The target is the oligoketide cyclase/lipid transport protein from Candidatus Kinetoplastibacterium.

Target sequence: MHKIYKSTILPYSANQMFDLVANIDKYQEFMPWCGGSKIEYHDDIQTKASIIMIIYGISNSFTTLNRYKYPNKIDIELVDGPFSYLSGGWTFTEKMKDSCVVEFELEYSFSSKLLSMVISPVFSHIANSFICKFQERANHIYGKKD

Starting minibinder sequence: DDELDFELDEEDYELLERFAKNAKEALEEYEREGAEEGDEDEREFVAVLRRVYRRVERRLERRRAQ

Structure prediction before any mutation:
Amino acid sequence: MHKIYKSTILPYSANQMFDLVANIDKYQEFMPWCGGSKIEYHDDIQTKASIIMIIYGISNSFTTLNRYKYPNKIDIELVDGPFSYLSGGWTFTEKMKDSCVVEFELEYSFSSKLLSMVISPVFSHIANSFICKFQERANHIYGKKD
Amino acid sequence: DDELDFELDEEDYELLERFAKNAKEALEEYEREGAEEGDEDEREFVAVLRRVYRRVERRLERRRAQ
């Protein structure tokens, strides 16, 4: 069993950060491990999406159901993939007009022994970097540009 | 145990070969650029990648010897 928790305060609103994290279609643009994504369906309260994860030539696809409480919470539930379980979520807590605390938590276990011994250690470090990647993306999309 | 001691089929070995090739290239890139002093997260990641790479490479070497 692997557990990840990260938290940081960012100079963007809860709405801004929620929108970035919820937009799975854009992950391939800035997540090096993401080989592609497909939105199976999407509405105001949830998204079912598949993501292709590529880690040093090993490709796996997984599907999640992400449930929203806009703009403060995204819950992540595994639908299908190379995990015996995966669950977690994002929390966005407005602190000031233009800042929020972003929290990410994830629990997971790979279903194959090969993936557990080869991919899981690398995936753990990748998952621990997710907030940093979203911060970089937010700087690009919402921050000052030259 | 830190060894890949279980049964692997041909598809598994093909995946391991791809992983080893790509991981080796990444590790060589890190060596050329060097980690910034104080970049603990990058140093920890490189250590993890090297450990997994060696685990995979030992399994592949064992297969080649058969």
């Amino acid at each position: 069993m692997h557990k990840i928790y990260k938290s940081t305060i960012l100079p963007y609103s809860a709405n801004q950060m929620f929108d970035l994290v919820a937009n799975i279609d854009k992950y391939q643009e800035f997540m090096p491990w993401c080989g592609g994504s497909k939105i199976e369906y999407h509405d105001d309260i949830q998204t079912k999406a598949s993501i292709i994860m590529i880690i040093y030539g090993i490709s796996n696809s997984f599907t999640t159901l992400n449930r929203y409480k806009y703009p403060n919470k995204i819950d992540i539930e595994l639908v299908d993939g190379p995990f015996s379980y995966l669950s977690g979520g994002w929390t966005f807590t407005e602190k000031m007009k233009d800042s929020c605390v972003v929290e990410f938590e994830l629990e997971y276990s790979f279903s194959s022994k090969l993936l557990s011994m080869v991919i899981s250690p690398v995936f753990s470090h990748i998952a621990n970097s997710f907030i940093c990647k979203f911060q970089e993306r937010a700087n690009h999309i919402y921050g000052k540009k030259d | 145990d830190d060894e890949l001691d279980f049964e692997l089929d041909e598809e598994d070995y093909e995946l391991l070969e791809r992983f080893a090739k790509n991981a080796k290239e990444a590790l060589e890139e890190y060596e050329r650029e060097g980690a910034e002093e104080g970049d603990e997260d990058e140093r920890e990641f490189v250590a993890v990648l090297r450990r997994v790479y060696r685990r995979v490479e030992r399994r592949l070497e064992r297969r080649r010897a058969q």

All structures and changes in binding described here come from computation, not experiment.

The first variant makes two substitutions in the binder, E3->D and V48->I. Loop residue E3 grazes target M117, while V48, in helix 2, rests on target P121. Predicted affinity increases, and this becomes the current lead. D3 remains marginal, but I48 also reaches target H125. The longer side chain may help, though the pair does not show which substitution matters.

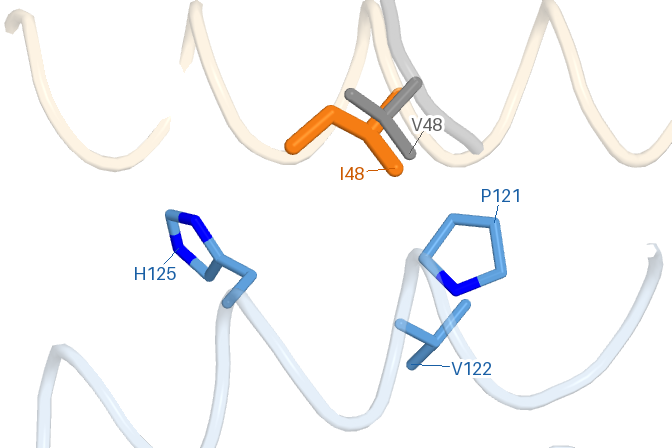
V48->I beside target P121, V122 and H125, with the old side chain gray, the new one orange and the target's residues blue. Only one of the repeated predictions is pictured each time, with dashes for its possible hydrogen bonds; the text follows the consensus of the predictions, so the two can differ.

Next, D3->W is combined with V52->L. D3 only brushes target M117, whereas V52, in helix 2, sits against target V118 and P121. Predicted affinity decreases sharply, and no reliable complex emerges. Leucine may fit poorly in valine's space, but the bulky tryptophan could also be responsible.

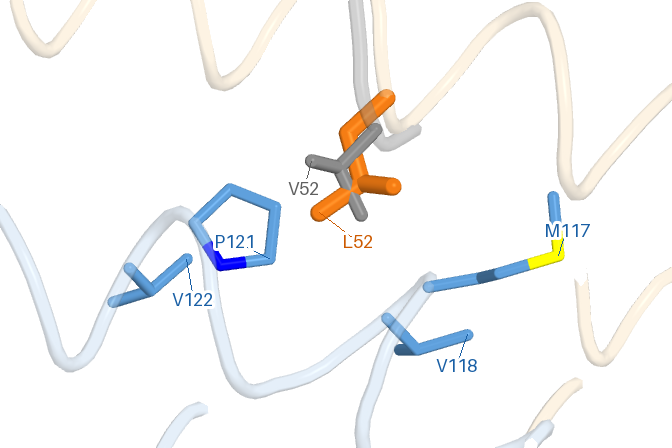
V52->L overlaid on the lead's pose, with target M117, V118, P121 and V122.

F45->Y adds a hydroxyl to a helix 2 ring that contacts target Y56, V122 and H125. With this single substitution, predicted affinity increases, making it the current lead. Y45 keeps all three contacts and forms a hydrogen bond to target Y56, a likely source of the gain.

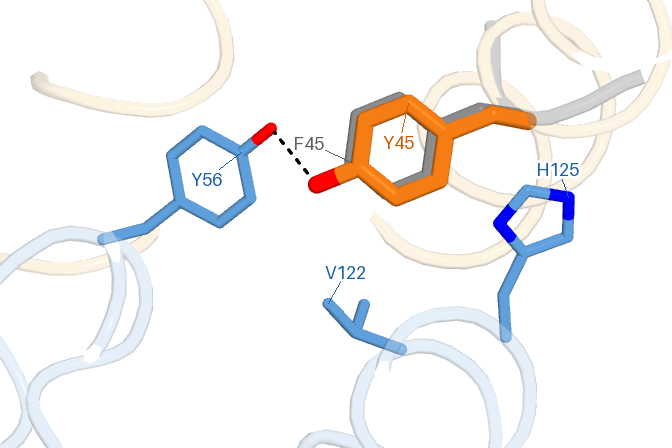
F45->Y among target Y56, V122 and H125.

Another variant pairs F6->G with D41->N. Loop residue F6 lies against target K113, L114 and M117, and D41, in helix 2, skims target H125. The result is a large decrease in predicted affinity, with the binder's placement uncertain. Glycine removes a hydrophobic ring and loosens the loop, which plausibly hurts, although the lost charge at 41 may matter too.

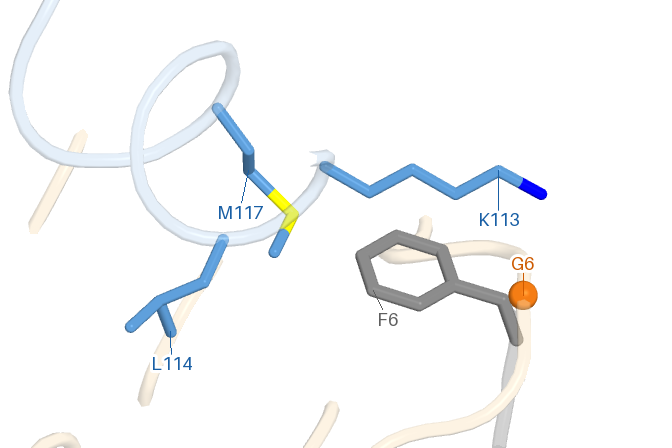
F6->G next to target K113, L114 and M117.

I48->V restores the original residue at a position that, in the current lead, contacts only target P121. Predicted affinity is essentially unchanged, and the lead keeps I48. Valine makes the same contact, so isoleucine's extra carbon seems to add little here, which cautions against crediting it with the first gain.

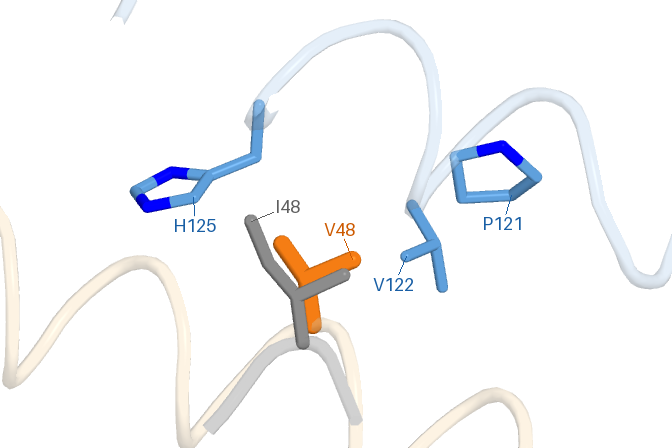
I48->V near target P121, V122 and H125.

L15->Y and V52->I enlarge a side chain on each helix. L15, in helix 1, touches target I58, and V52 meets target V118 and P121. Predicted affinity decreases steeply, leaving no trustworthy bound structure. Even one added carbon might crowd position 52, but the ring at 15 is an equally possible cause.

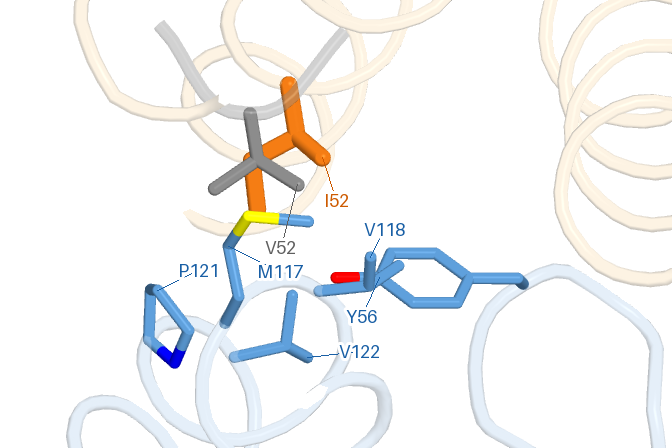
V52->I with target Y56, M117, V118, P121 and V122.

L15->V comes with N22->D, both in helix 1. L15 contacts target I58, while N22 lies against target Y56 and hydrogen-bonds to its backbone. Here predicted affinity decreases greatly, and the binding geometry is unresolved. Valine is shorter and less favorable in helices, and aspartate cannot donate a hydrogen bond as asparagine can, so either could contribute.

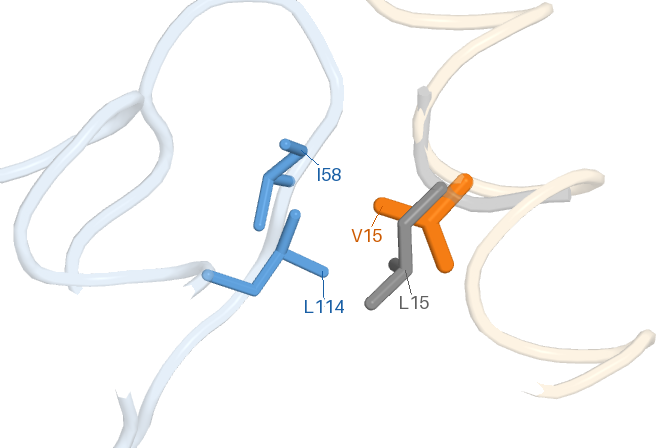
L15->V superimposed on the lead's pose, beside target I58 and L114.

In helix 2, E44->K reverses a charge that has no consistent target contact, and V56->M lengthens a side chain resting on target V118. A large decrease in predicted affinity follows, without a dependable model of the complex. Methionine may be too long for this spot, or the charge reversal may disturb the binder's electrostatics.

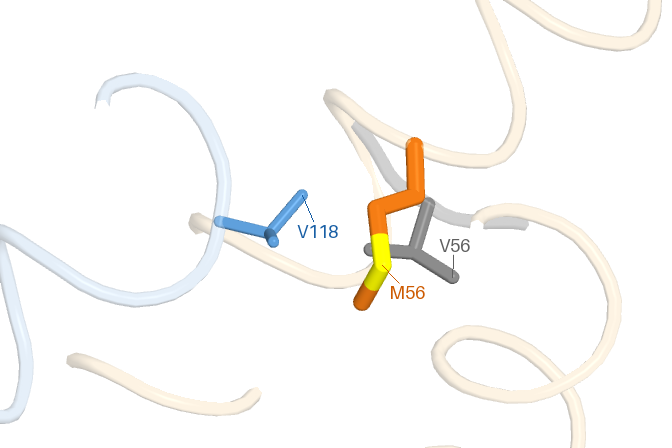
V56->M opposite target V118.

F19->H and L49->Y are tried together. F19, in helix 1, nestles among target Y56, I58, V118 and I119, and L49, in helix 2, also touches target Y56. Predicted affinity decreases heavily, and the binder cannot be placed with confidence. Polar histidine probably suits this hydrophobic cluster poorly, but the extra bulk at 49 could suffice to explain the loss.

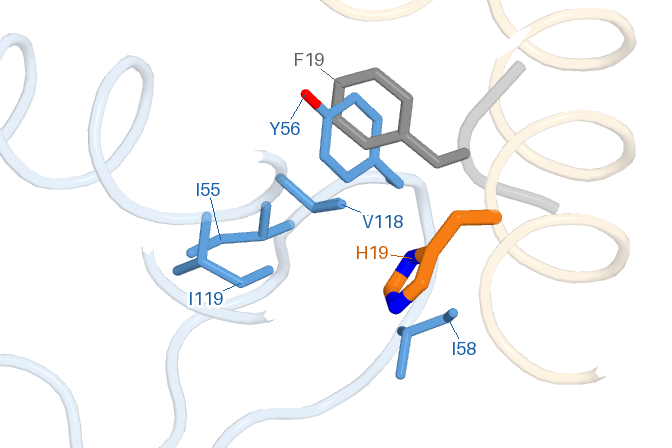
F19->H amid target I55, Y56, I58, V118 and I119.

L4->Q and I48->K make two hydrophobic positions polar. Loop residue L4 covers target M117 and V118, and I48 sits on target P121. The pair brings a steep decrease in predicted affinity and no clear binding mode. These nonpolar target side chains offer little to an amide or a charge, which may make both substitutions costly.

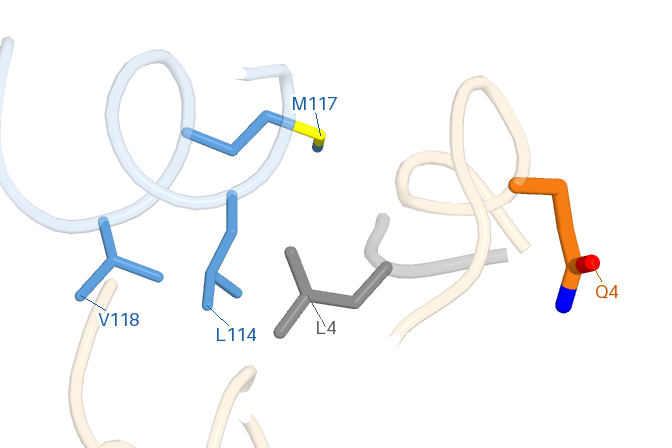
L4->Q laid onto the lead's pose, with target L114, M117 and V118.

L16->Y and V52->Y introduce two aromatic rings. L16, in helix 1, contacts target L114, while V52 faces target V118 and P121. Predicted affinity decreases by a wide margin, with no convincing complex. Every enlargement of V52 has now accompanied a loss, suggesting limited room, though each came with a second substitution.

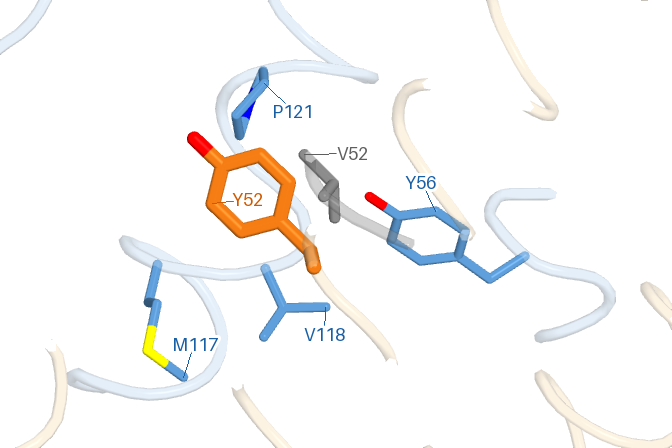
V52->Y near target Y56, M117, V118 and P121.

L49->E is paired with R55->F in helix 2. L49 touches target Y56, and R55 lies along target M117 and hydrogen-bonds to its backbone. Predicted affinity decreases sharply, and how the variant would dock is unclear. Glutamate puts a charge at a hydrophobic contact and phenylalanine cannot supply arginine's hydrogen bond, so both are plausible liabilities.

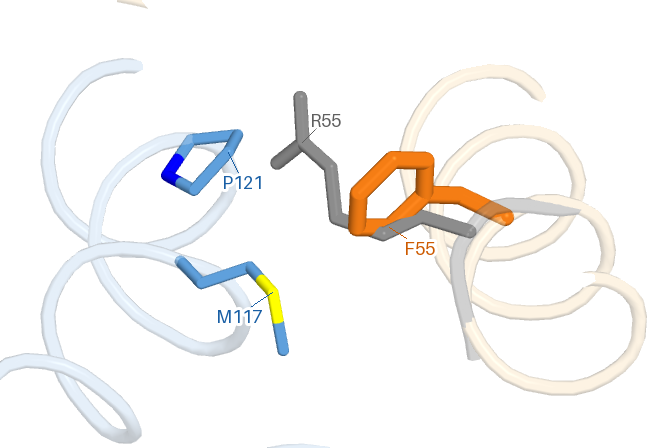
R55->F beside target M117 and P121.

The next variant combines D2->E with Y45->L. Loop residue D2 grazes target M117, while Y45 contacts target Y56, V122 and H125 and hydrogen-bonds to the first of these. Predicted affinity increases, and both substitutions enter the current lead. E2 stays peripheral, and L45 touches only target H125. Elsewhere, binder D41 gains a hydrogen bond to target S129, while binder R18 and N22 lose theirs to the backbone of target G57 and Y56. The smaller leucine may let helix 2 settle differently, but the contacts do not fully explain the gain, and neither substitution is tested alone.

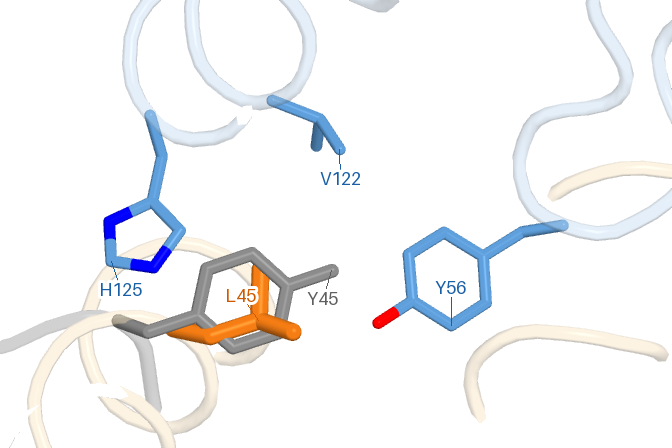
Y45->L with target Y56, V122 and H125.

L16->Y now appears with N22->F. In the current lead, L16 touches target L114, and N22 lies against target Y56 and G57. Predicted affinity decreases greatly, and the modelled complex is unreliable. Either ring could crowd helix 1 against the target. Both variants carrying Y16 fare poorly, but neither isolates it.

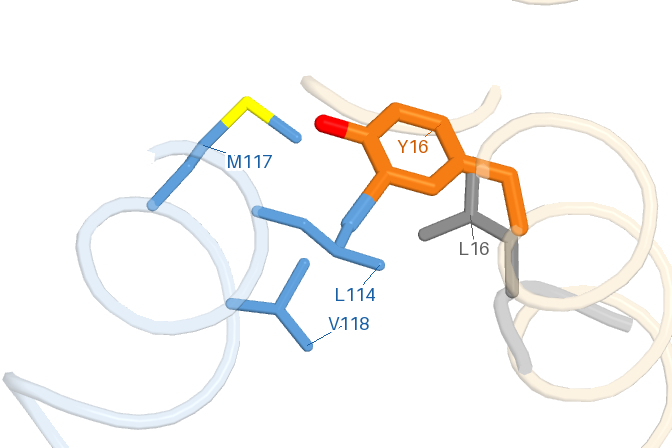
L16->Y near target L114, M117 and V118.

L49->Y is then made by itself, replacing the leucine that contacts target Y56. Its effect is a large decrease in predicted affinity. Y49 touches both Y56 and V122 of the target. Binder F6 gains a contact with target M117, binder A23 meets target Y56, and binder N22 regains its hydrogen bond to that residue's backbone. However, binder R18 leaves target G57, and binder D41 loses its bond to target S129. The ring seems to force a less favorable fit, so added contacts need not mean improvement.

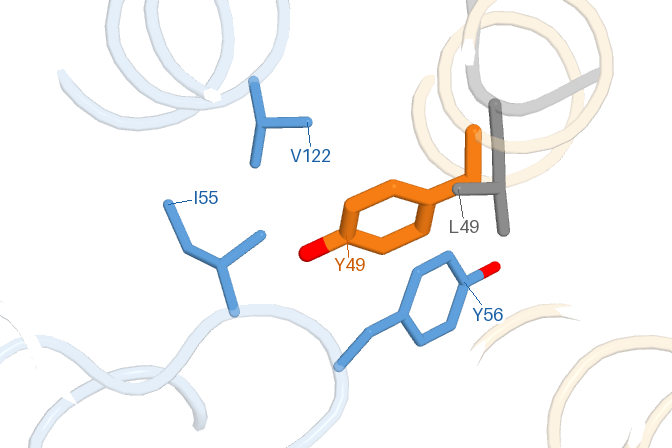
L49->Y among target I55, Y56 and V122.

D41->N and I48->Y both alter helix 2. D41 now hydrogen-bonds to target H125 and S129, with its backbone also bonding to H125, and I48 contacts target P121, V122 and H125. Predicted affinity decreases steeply, with no well-defined bound arrangement. A neutral amide may weaken the polar network, or tyrosine may be too bulky against the target helix.

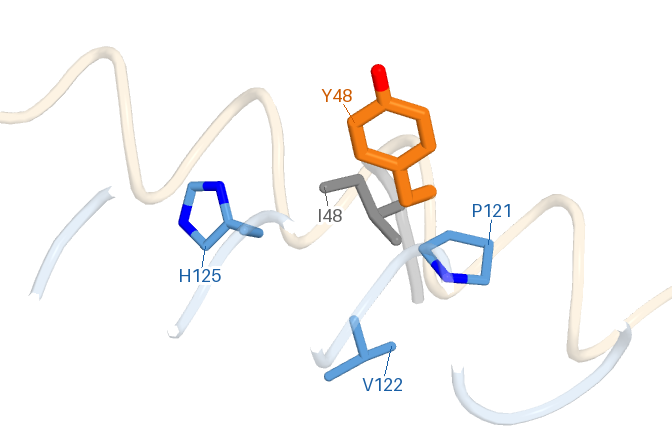
I48->Y facing target P121, V122 and H125.

F6->Y is combined with N22->L. F6 rests on target K113 and L114, and N22 on target Y56 and G57. For this pair, predicted affinity decreases heavily and the binder's position is in doubt. The added hydroxyl may be awkward to accommodate, or leucine may suit the target loop's polar backbone less well than asparagine does.

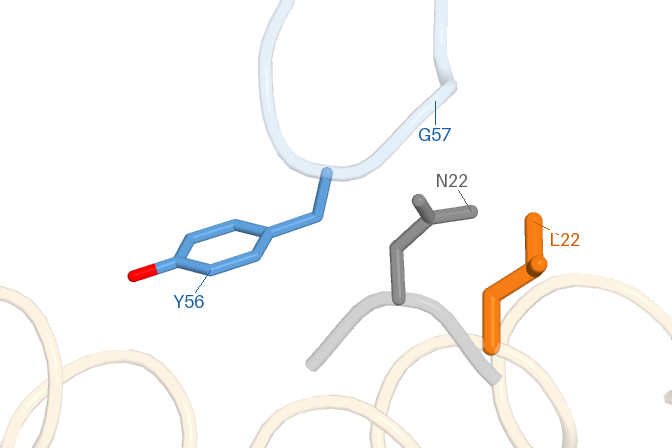
N22->L beside target Y56 and G57.

R18->Q shortens and neutralizes a helix 1 side chain that lies against target G57 and I58. A large decrease in predicted affinity results. Q18 has no consistent target contact, and the binder shifts: its L4 leaves target V118, its L15 leaves target I58, and its D41 loses the bond to target S129. Arginine's reach, and perhaps its charge, appears to steady the whole interface.

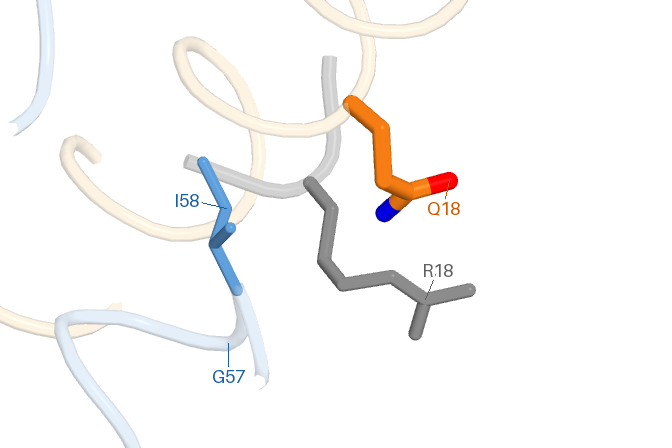
R18->Q next to target G57 and I58.

The best design overall is the current lead, which differs from the start by D2->E, E3->D, F45->L and V48->I. Its predicted affinity is far higher than the starting design's, and its interface is modelled with confidence.

Final sequence: DEDLDFELDEEDYELLERFAKNAKEALEEYEREGAEEGDEDERELVAILRRVYRRVERRLERRRAQ

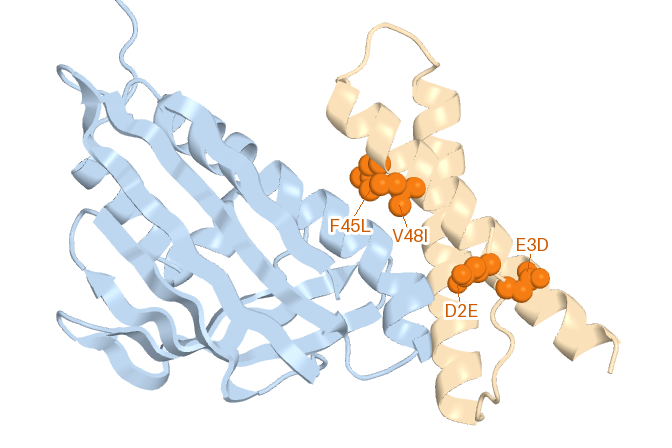
The whole final complex, with the target pale blue, the binder pale orange and the side chains that differ from the start as orange spheres.

For this target, the predictions favor closely fitted hydrophobic side chains along the helical stretch from L114 to V122. Binder L4, F6, L15 and L16 cover target L114, M117 and V118, while binder I48, V52 and V56 follow target V118, P121 and V122. Binder F19 bridges target V118 to Y56 and I58, and binder A26 and L49 also meet target Y56. Position 48 accepts valine or isoleucine. Position 45, beside target H125, accommodates phenylalanine, tyrosine or leucine, with leucine in the best design.

Around this core, the favored residues are polar: a long arginine at 18 and asparagine at 22 against the target's Y56 and G57 loop, aspartate at 41 bonding to target H125 and S129, and arginine at 55 bonding to the backbone of target M117.

The clearest substitutions to avoid are R18->Q and L49->Y, each of which greatly decreases predicted affinity by itself. Paired substitutions argue less firmly against enlarging binder positions 16, 52 and 56, replacing F6 or N22, neutralizing D41, or putting polar side chains at 4, 19, 48 and 49.